Reshaping a nanobody interface against a YdhR family protein

The site on this YdhR family protein from Actinomycetota poses a mixed chemical problem. Its helices and loops present a hydrophobic patch alongside polar and charged side chains, so a binder has to cover the greasy surface while offering partners to groups that would otherwise bond with water.

Target sequence: MHAIMITFDLVDMSPERYARVSAELAPSFAAVPGLLTKLWLSDVDHTRRGGLYLFTDAPSADSFLASALARSVAQNPHFGDLNVQRFAVDETATALTQPGITVVPAPVTT

Starting nanobody: QVQLQESGGGLVQPGGSLRLSCAASGTSFGLLLLGWYRQAPGKERELVASIAVDGTTKYAESVEGRFTISRDNVKNTLYLQMNSLKPEDTAMYYCRDEISESWGQGTQVTVSS

The two are predicted to dock like this:
Amino acid sequence: MHAIMITFDLVDMSPERYARVSAELAPSFAAVPGLLTKLWLSDVDHTRRGGLYLFTDAPSADSFLASALARSVAQNPHFGDLNVQRFAVDETATALTQPGITVVPAPVTT
Amino acid sequence: QVQLQESGGGLVQPGGSLRLSCAASGTSFGLLLLGWYRQAPGKERELVASIAVDGTTKYAESVEGRFTISRDNVKNTLYLQMNSLKPEDTAMYYCRDEISESWGQGTQVTVSS
Repeated sequence: MHAIMITFDLVDMSPERYARVSAELAPSFAAVPGLLTKLWLSDVDHTRRGGLYLFTDAPSADSFLASALARSVAQNPHFGDLNVQRFAVDETATALTQPGITVVPAPVTT
Repeated sequence: QVQLQESGGGLVQPGGSLRLSCAASGTSFGLLLLGWYRQAPGKERELVASIAVDGTTKYAESVEGRFTISRDNVKNTLYLQMNSLKPEDTAMYYCRDEISESWGQGTQVTVSS
């Protein structure tokens, strides 16, 4: 498994507008190939937003980062001070603390 | 600063078709979320359809199956194919960038016999 954390500040965008836009974009993120889950993140002090992405493997994470979806987020001036961190998941240690992780697969054939 | 310009409106008979276009400028790369809205006389502006940069779409119930939203990320252009048009579809149609909340000027669609 491979994890990506993307964080940014909202620029000229209210938290309410971000929440509405996020709800509209959620199906696009759910459809990302190899994405097991996305945790949508907010800062307790209200300055940052982001996501923690869990992928099946590193190639799926790399494909996402090269996608139009990820690039459109990275290049949008309303998402300022963007930070991207990549991690391989230590599956041995992770299993010791969450042996029963429930993974929700990205959907969905239509 | 995102700038939007609609085109393709006109007069059409019930059951006819129109294709609307929206050219986006003032941005270097694909807009994350785009929408078509419409406003009939005396009514509030309503969402017709939206499309994300990956091609994922959403439709208002009143137009589902008749309208198709699409986009060209290379040309930075948004489209609305409107089929089986009804008099109730008569409105000013607007494109919108949902992130910046920028609006186009609108294009009139009139469906009458």

Every structure and effect described here is a computer prediction, not a measurement. Residues are numbered sequentially along each chain rather than by an antibody scheme. Each step makes replacements in the baseline, the best nanobody so far, and is compared with it.

1. Once G30L and I99V are made, the binder is predicted to grip the target more loosely than the baseline does. G30 in CDR1 hydrogen bonds through its backbone to target S72, while I99 in CDR3 rests against target M13, V21 and H78. The variant cannot be placed reliably, and this step alone does not separate the replacements. Both are dropped.

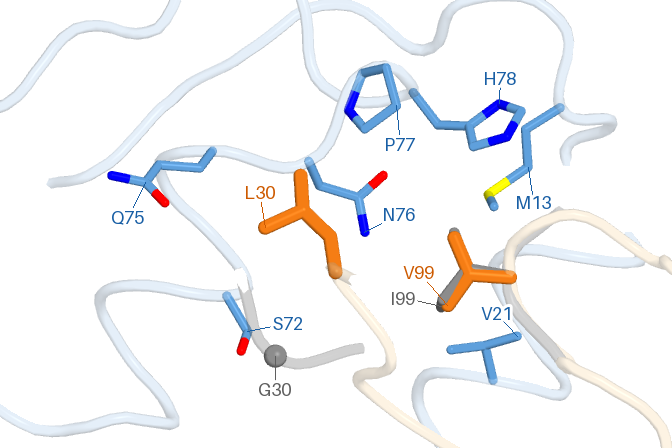
G30L and I99V near target M13, V21, S72 and H78, with old side chains gray, new ones orange and target residues blue. Dashes in these pictures mark polar contacts in a single prediction; the description keeps to bonds found in a majority of the models.

2. F29N with L32D is predicted to be strongly affinity-reducing. In CDR1, F29 lies against target Q75, and L32 sits among target L25, S72, V73 and F79. No dependable binding arrangement emerges for the variant. Burying aspartate in that largely hydrophobic patch is probably costly, though losing the aromatic ring may also matter. The baseline stands.

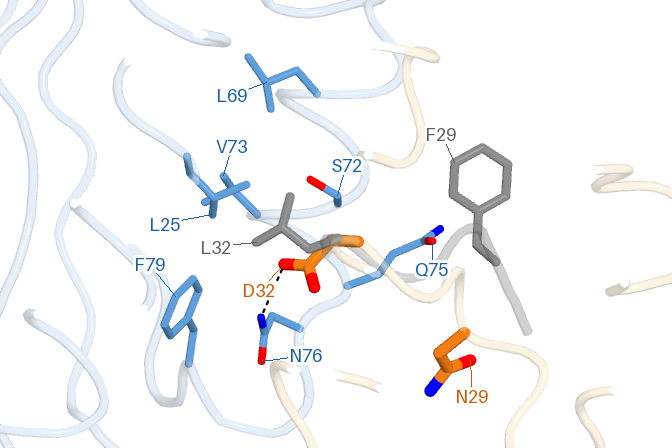
F29N and L32D beside target L25, V73, Q75 and F79.

3. Modelled binding by the G30L variant trails far behind the baseline. Its position on the target is uncertain, but the loss now belongs to this replacement alone. Glycine may allow the close approach or backbone shape needed for the bond to target S72, and it stays.

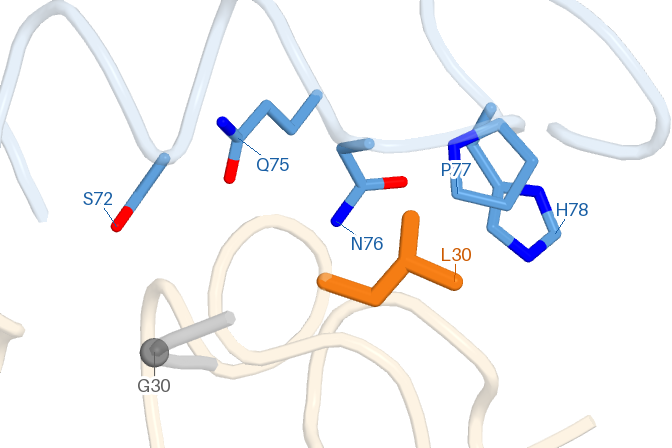
G30L laid onto the earlier design's pose, near target S72, Q75 and N76.

4. For the F29Y variant, predicted affinity improves. Tyrosine keeps the contact with target Q75 and extends to N76 and P77, although binder T56 loses touch with target P27. A ring tipped with a hydroxyl plausibly suits this polar stretch, where helix gives way to loop. F29Y joins the baseline.

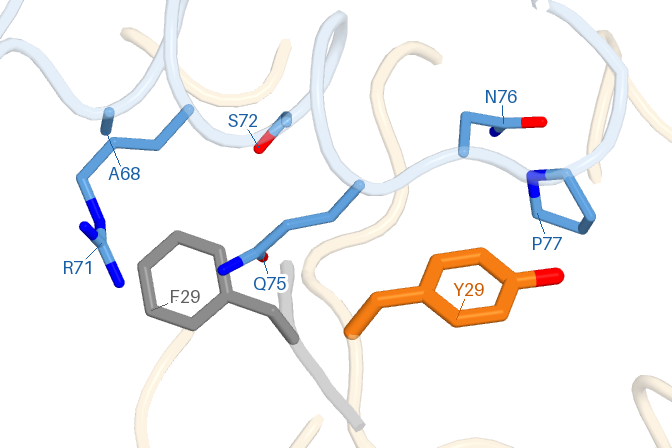
F29Y beside target Q75, N76 and P77.

5. With S100Q, the binder is expected to hold the target far more loosely. S100 in CDR3 only grazes target R17 and H78, and glutamine grazes H78 alone. These faint contacts do not explain so large a loss. Serine is retained.

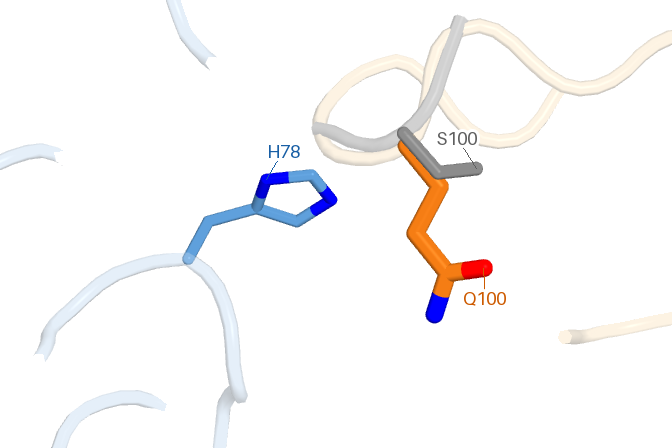
S100Q next to target H78.

6. The computed effect of D54S with T56L is sharply affinity-reducing. Both original CDR2 residues hydrogen bond to target S28. S54 keeps a bond but loses aspartate's packing there, while L56 trades its bond for contact with target P27. Weakening the polar hold on S28 is a likely cause, and neither replacement is kept.

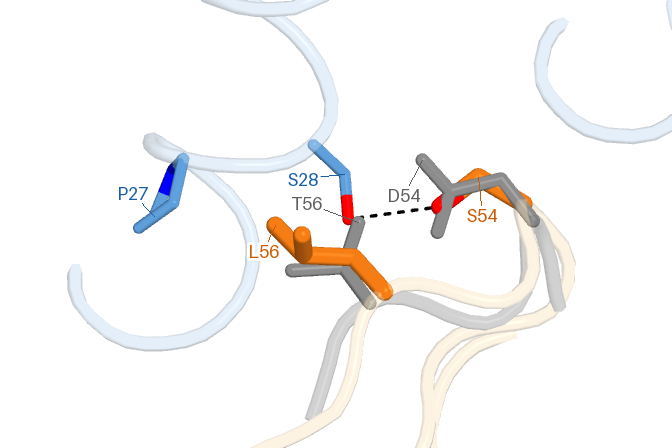
D54S and T56L beside target P27 and S28.

7. Predicted binding with Y29H and I99V surpasses that of the baseline. H29 retains only target Q75 among tyrosine's partners. V99 meets target M13 where isoleucine met V21, preserving the H78 contact and a backbone hydrogen bond to target R17. The smaller side chain may seat CDR3 more comfortably, but neither replacement can be credited alone. Both carry forward.

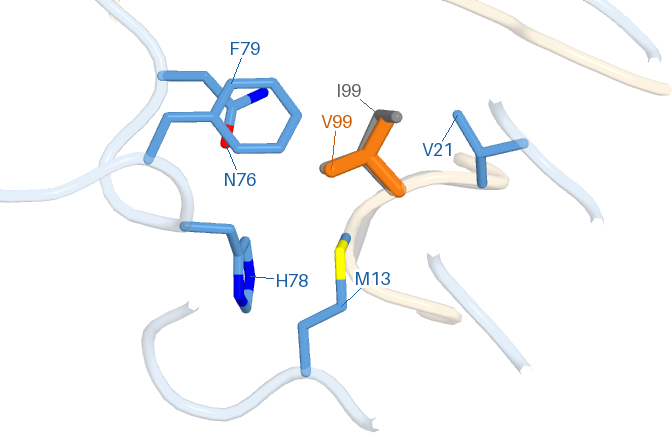
I99V among target M13, V21 and H78.

8. With H29Y and S50L, computed affinity rises. The restored tyrosine regains target N76 and P77. In CDR2, leucine lies against target E24, which serine hardly reaches, perhaps covering the glutamate's carbon stem. Either added contact could contribute, and both replacements enter the baseline.

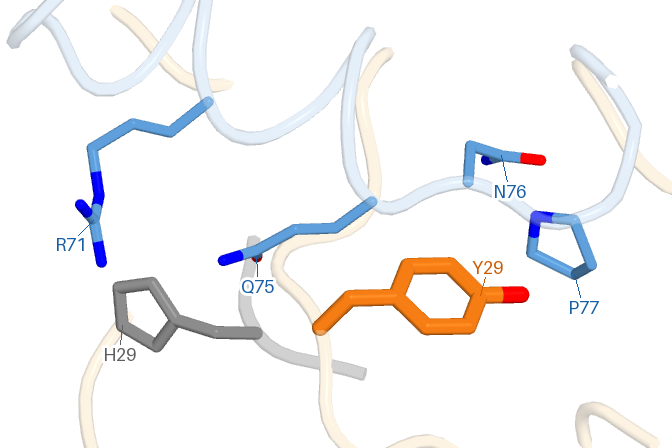
H29Y beside target Q75, N76 and P77.

9. Once D54H is made, the predicted grip becomes much looser. Histidine still touches target S28, now hydrogen bonding to its backbone, and also reaches target L69. The extra contact does not account for the loss, though the site may prefer aspartate's compact shape or charge. D54 stays.

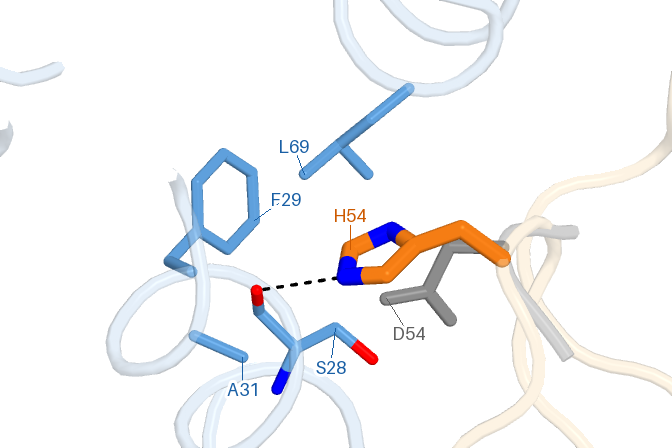
D54H near target S28, A31 and L69.

10. Y29I with R96Q is modelled as strongly affinity-reducing. Y29 spans target Q75, N76 and P77, whereas R96 in CDR3 has no consistent target partner. The variant's contacts are too uncertain to read. Losing the ring is a plausible cause, but the arginine could matter indirectly, for instance by shaping its loop. Both replacements are discarded.

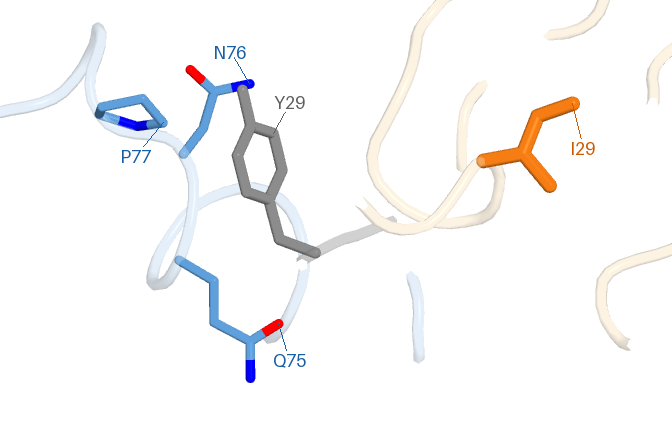
Y29I laid onto the earlier design's pose, beside target Q75, N76 and P77.

11. With V99I and S100K, expected binding falls far short of the baseline. V99 nestles against target M13, V21 and H78, with S100 skimming R17 and H78, but the variant finds no convincing placement. Lysine near target R17 could cause repulsion, and isoleucine adds bulk. The baseline is unchanged.

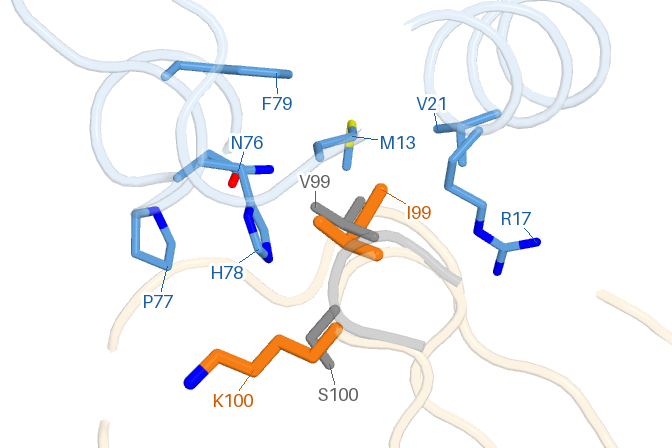
V99I and S100K near target M13, R17, V21 and H78.

12. For the variant with Y29W and T56S, predicted affinity declines steeply. Tryptophan touches the same target residues as tyrosine, while S56 loses threonine's hydrogen bond to target S28. Threonine's methyl group may help orient its hydroxyl, although a poorer fit of the larger ring cannot be excluded. Neither is adopted.

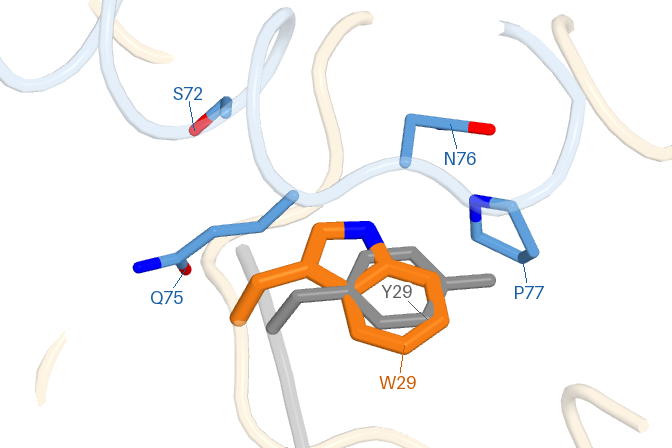
Y29W beside target Q75, N76 and P77.

13. After K58R and E101D, the binder is expected to grip more tightly than the baseline. R58 in CDR2 keeps the salt bridge to target E24 without lysine's packing. D101 in CDR3 keeps its contact and salt bridge with target R17 but gives up the bridge to R20. The contacts alone do not explain the gain, which may reflect better geometry in the remaining charge pairs. Both replacements are kept.

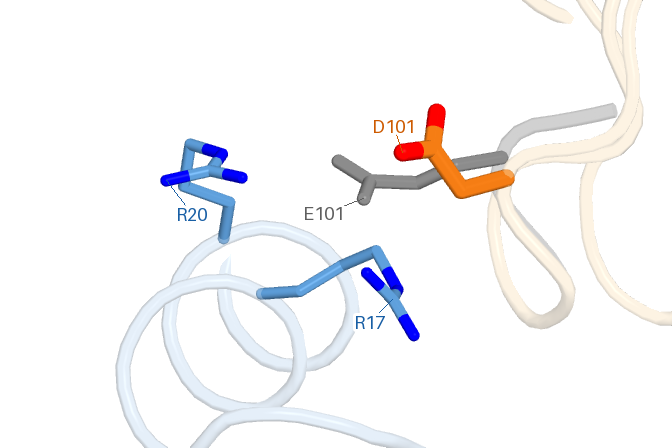
E101D beside target R17 and R20.

14. In prediction, D54G with R58K is heavily affinity-reducing. Glycine abandons the hydrogen bond and packing at target S28, while binder T56 settles against target P27 and S28. K58 still pairs with target E24 and lies against it. The missing aspartate is a reasonable suspect, though the return to lysine may contribute. The baseline holds.

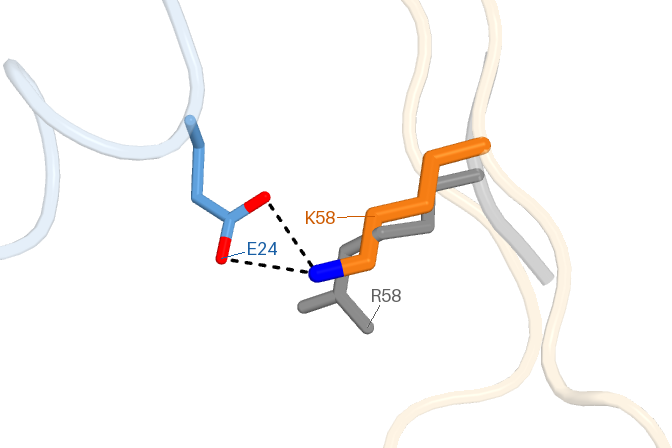
R58K next to target E24.

15. Computed binding with L32V and R58V lags far behind the baseline. The variant has no trustworthy placement. Valine at 32 may be too short to fill the patch around target L25, V73 and F79, and valine at 58 cannot form the salt bridge to target E24. Both are set aside.

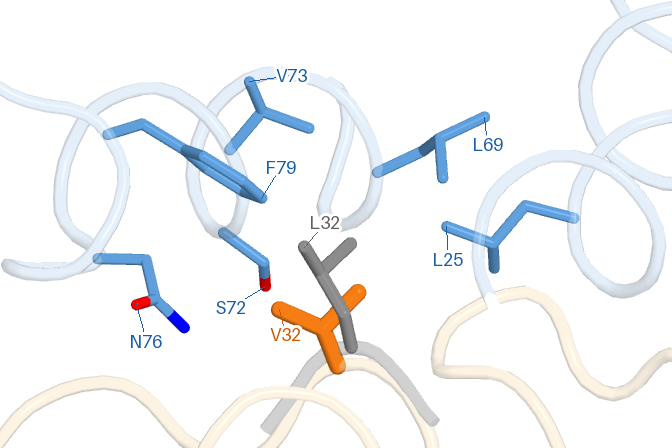
L32V laid onto the earlier design's pose, among target L25, V73 and F79.

16. For V99H, modelled affinity drops sharply. Valine touches target M13 and H78, whereas histidine keeps M13, loses H78 and reaches V21 and F79. A larger, polar ring probably sits poorly among these hydrophobic side chains. V99 remains.

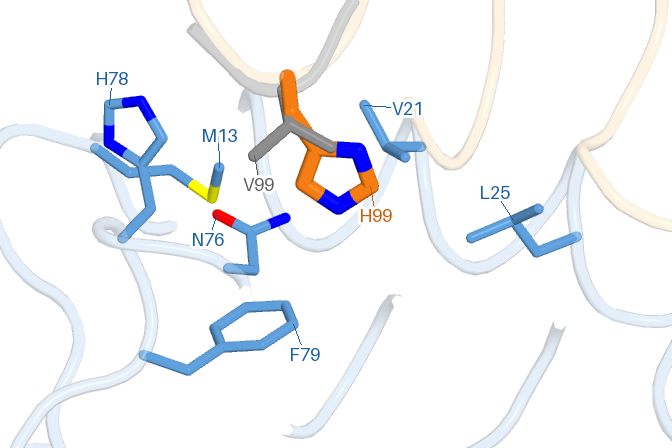
V99H among target M13, V21, H78 and F79.

17. Once L32F is made, the binder is predicted to hold on far more weakly. Phenylalanine keeps leucine's partners and adds the target's F29 and L69. Elsewhere, binder V99 gains target V21, while binder Y29 loses target N76. The ring may overfill the patch and shift CDR1, so touching more residues need not mean a better fit. Leucine is retained.

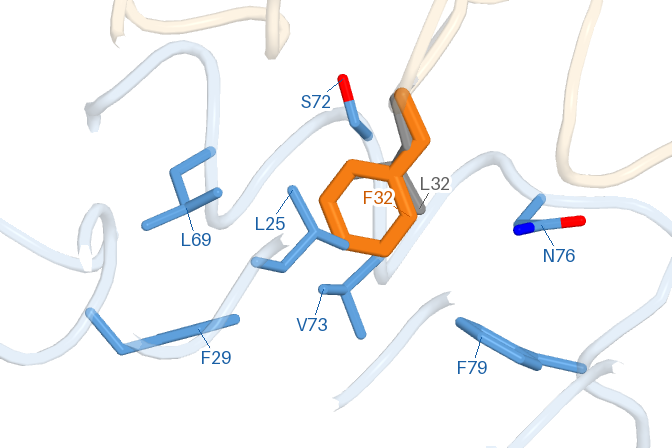
L32F among target L25, F29, L69, V73 and F79.

18. G30I with A52K is computed to be strongly affinity-reducing. I30 loses the backbone bond to target S72 and merely brushes S72 and Q75. In CDR2, where alanine scarcely meets target L25 and S28, lysine presses against L25 and hydrogen bonds to S28 and the E24 backbone. Binder V99 gains target V21, but binder L33 and D54 lose their packing against target L25 and S28, respectively. Losing glycine may hurt as in step 3, and lysine may crowd its neighbors. Neither is kept.

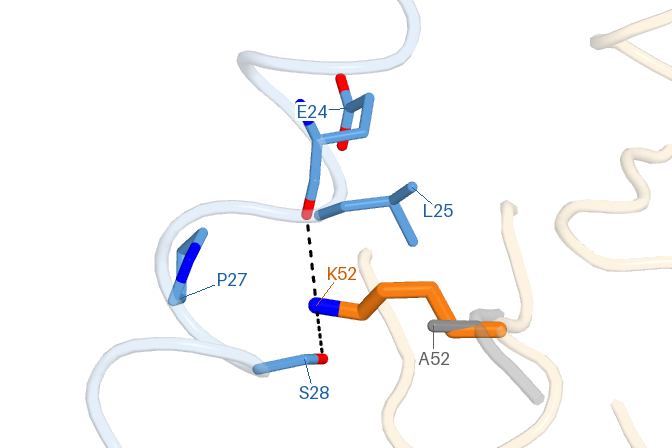
A52K near target E24, L25, P27 and S28.

The best design is the baseline reached at step 13. It carries F29Y, S50L, K58R, I99V and E101D, and is predicted to bind far better than the starting nanobody, through a confidently modelled interface.

Final nanobody: QVQLQESGGGLVQPGGSLRLSCAASGTSYGLLLLGWYRQAPGKERELVALIAVDGTTRYAESVEGRFTISRDNVKNTLYLQMNSLKPEDTAMYYCRDEVSDSWGQGTQVTVSS

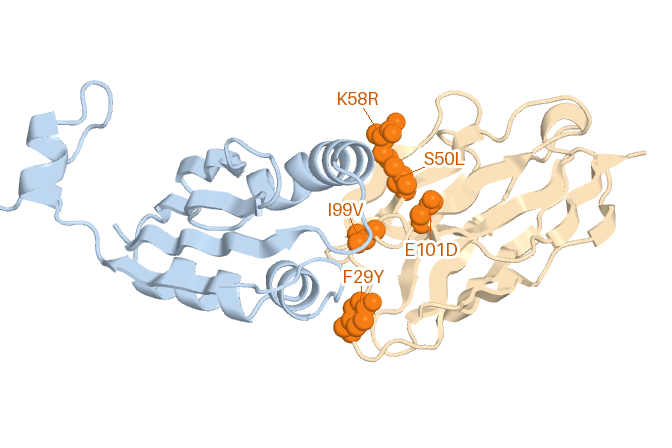
The whole final complex, with the target pale blue, the binder pale orange and side chains that differ from the start as orange spheres.

The predictions favor a binder with a closely fitted aliphatic center. Binder L32 covers target L25, V73 and F79, and V99 meets target M13 and H78. Binder L33 and V53, never varied here, extend that surface along the target helices. In CDR1, the preference is for glycine at 30, bonding to target S72, and a ring with a polar group at 29, where tyrosine reaches target Q75 through P77. Only F29Y shows its benefit as a lone replacement, since the other gains come in pairs.

Around that center, the predictions favor matched polar partners: binder D54 and T56 for target S28, binder R58 and L50 for the charge and surface of target E24, and binder D101 for target R17. Binder R96 lies near the like charge of target R20, but the only variant removing it also loses Y29 and fares much worse. The changes to avoid, on these predictions, are added bulk at 30 or 100, a different size or charge at 32, histidine at 99, and any disturbance of the aspartate and threonine facing target S28.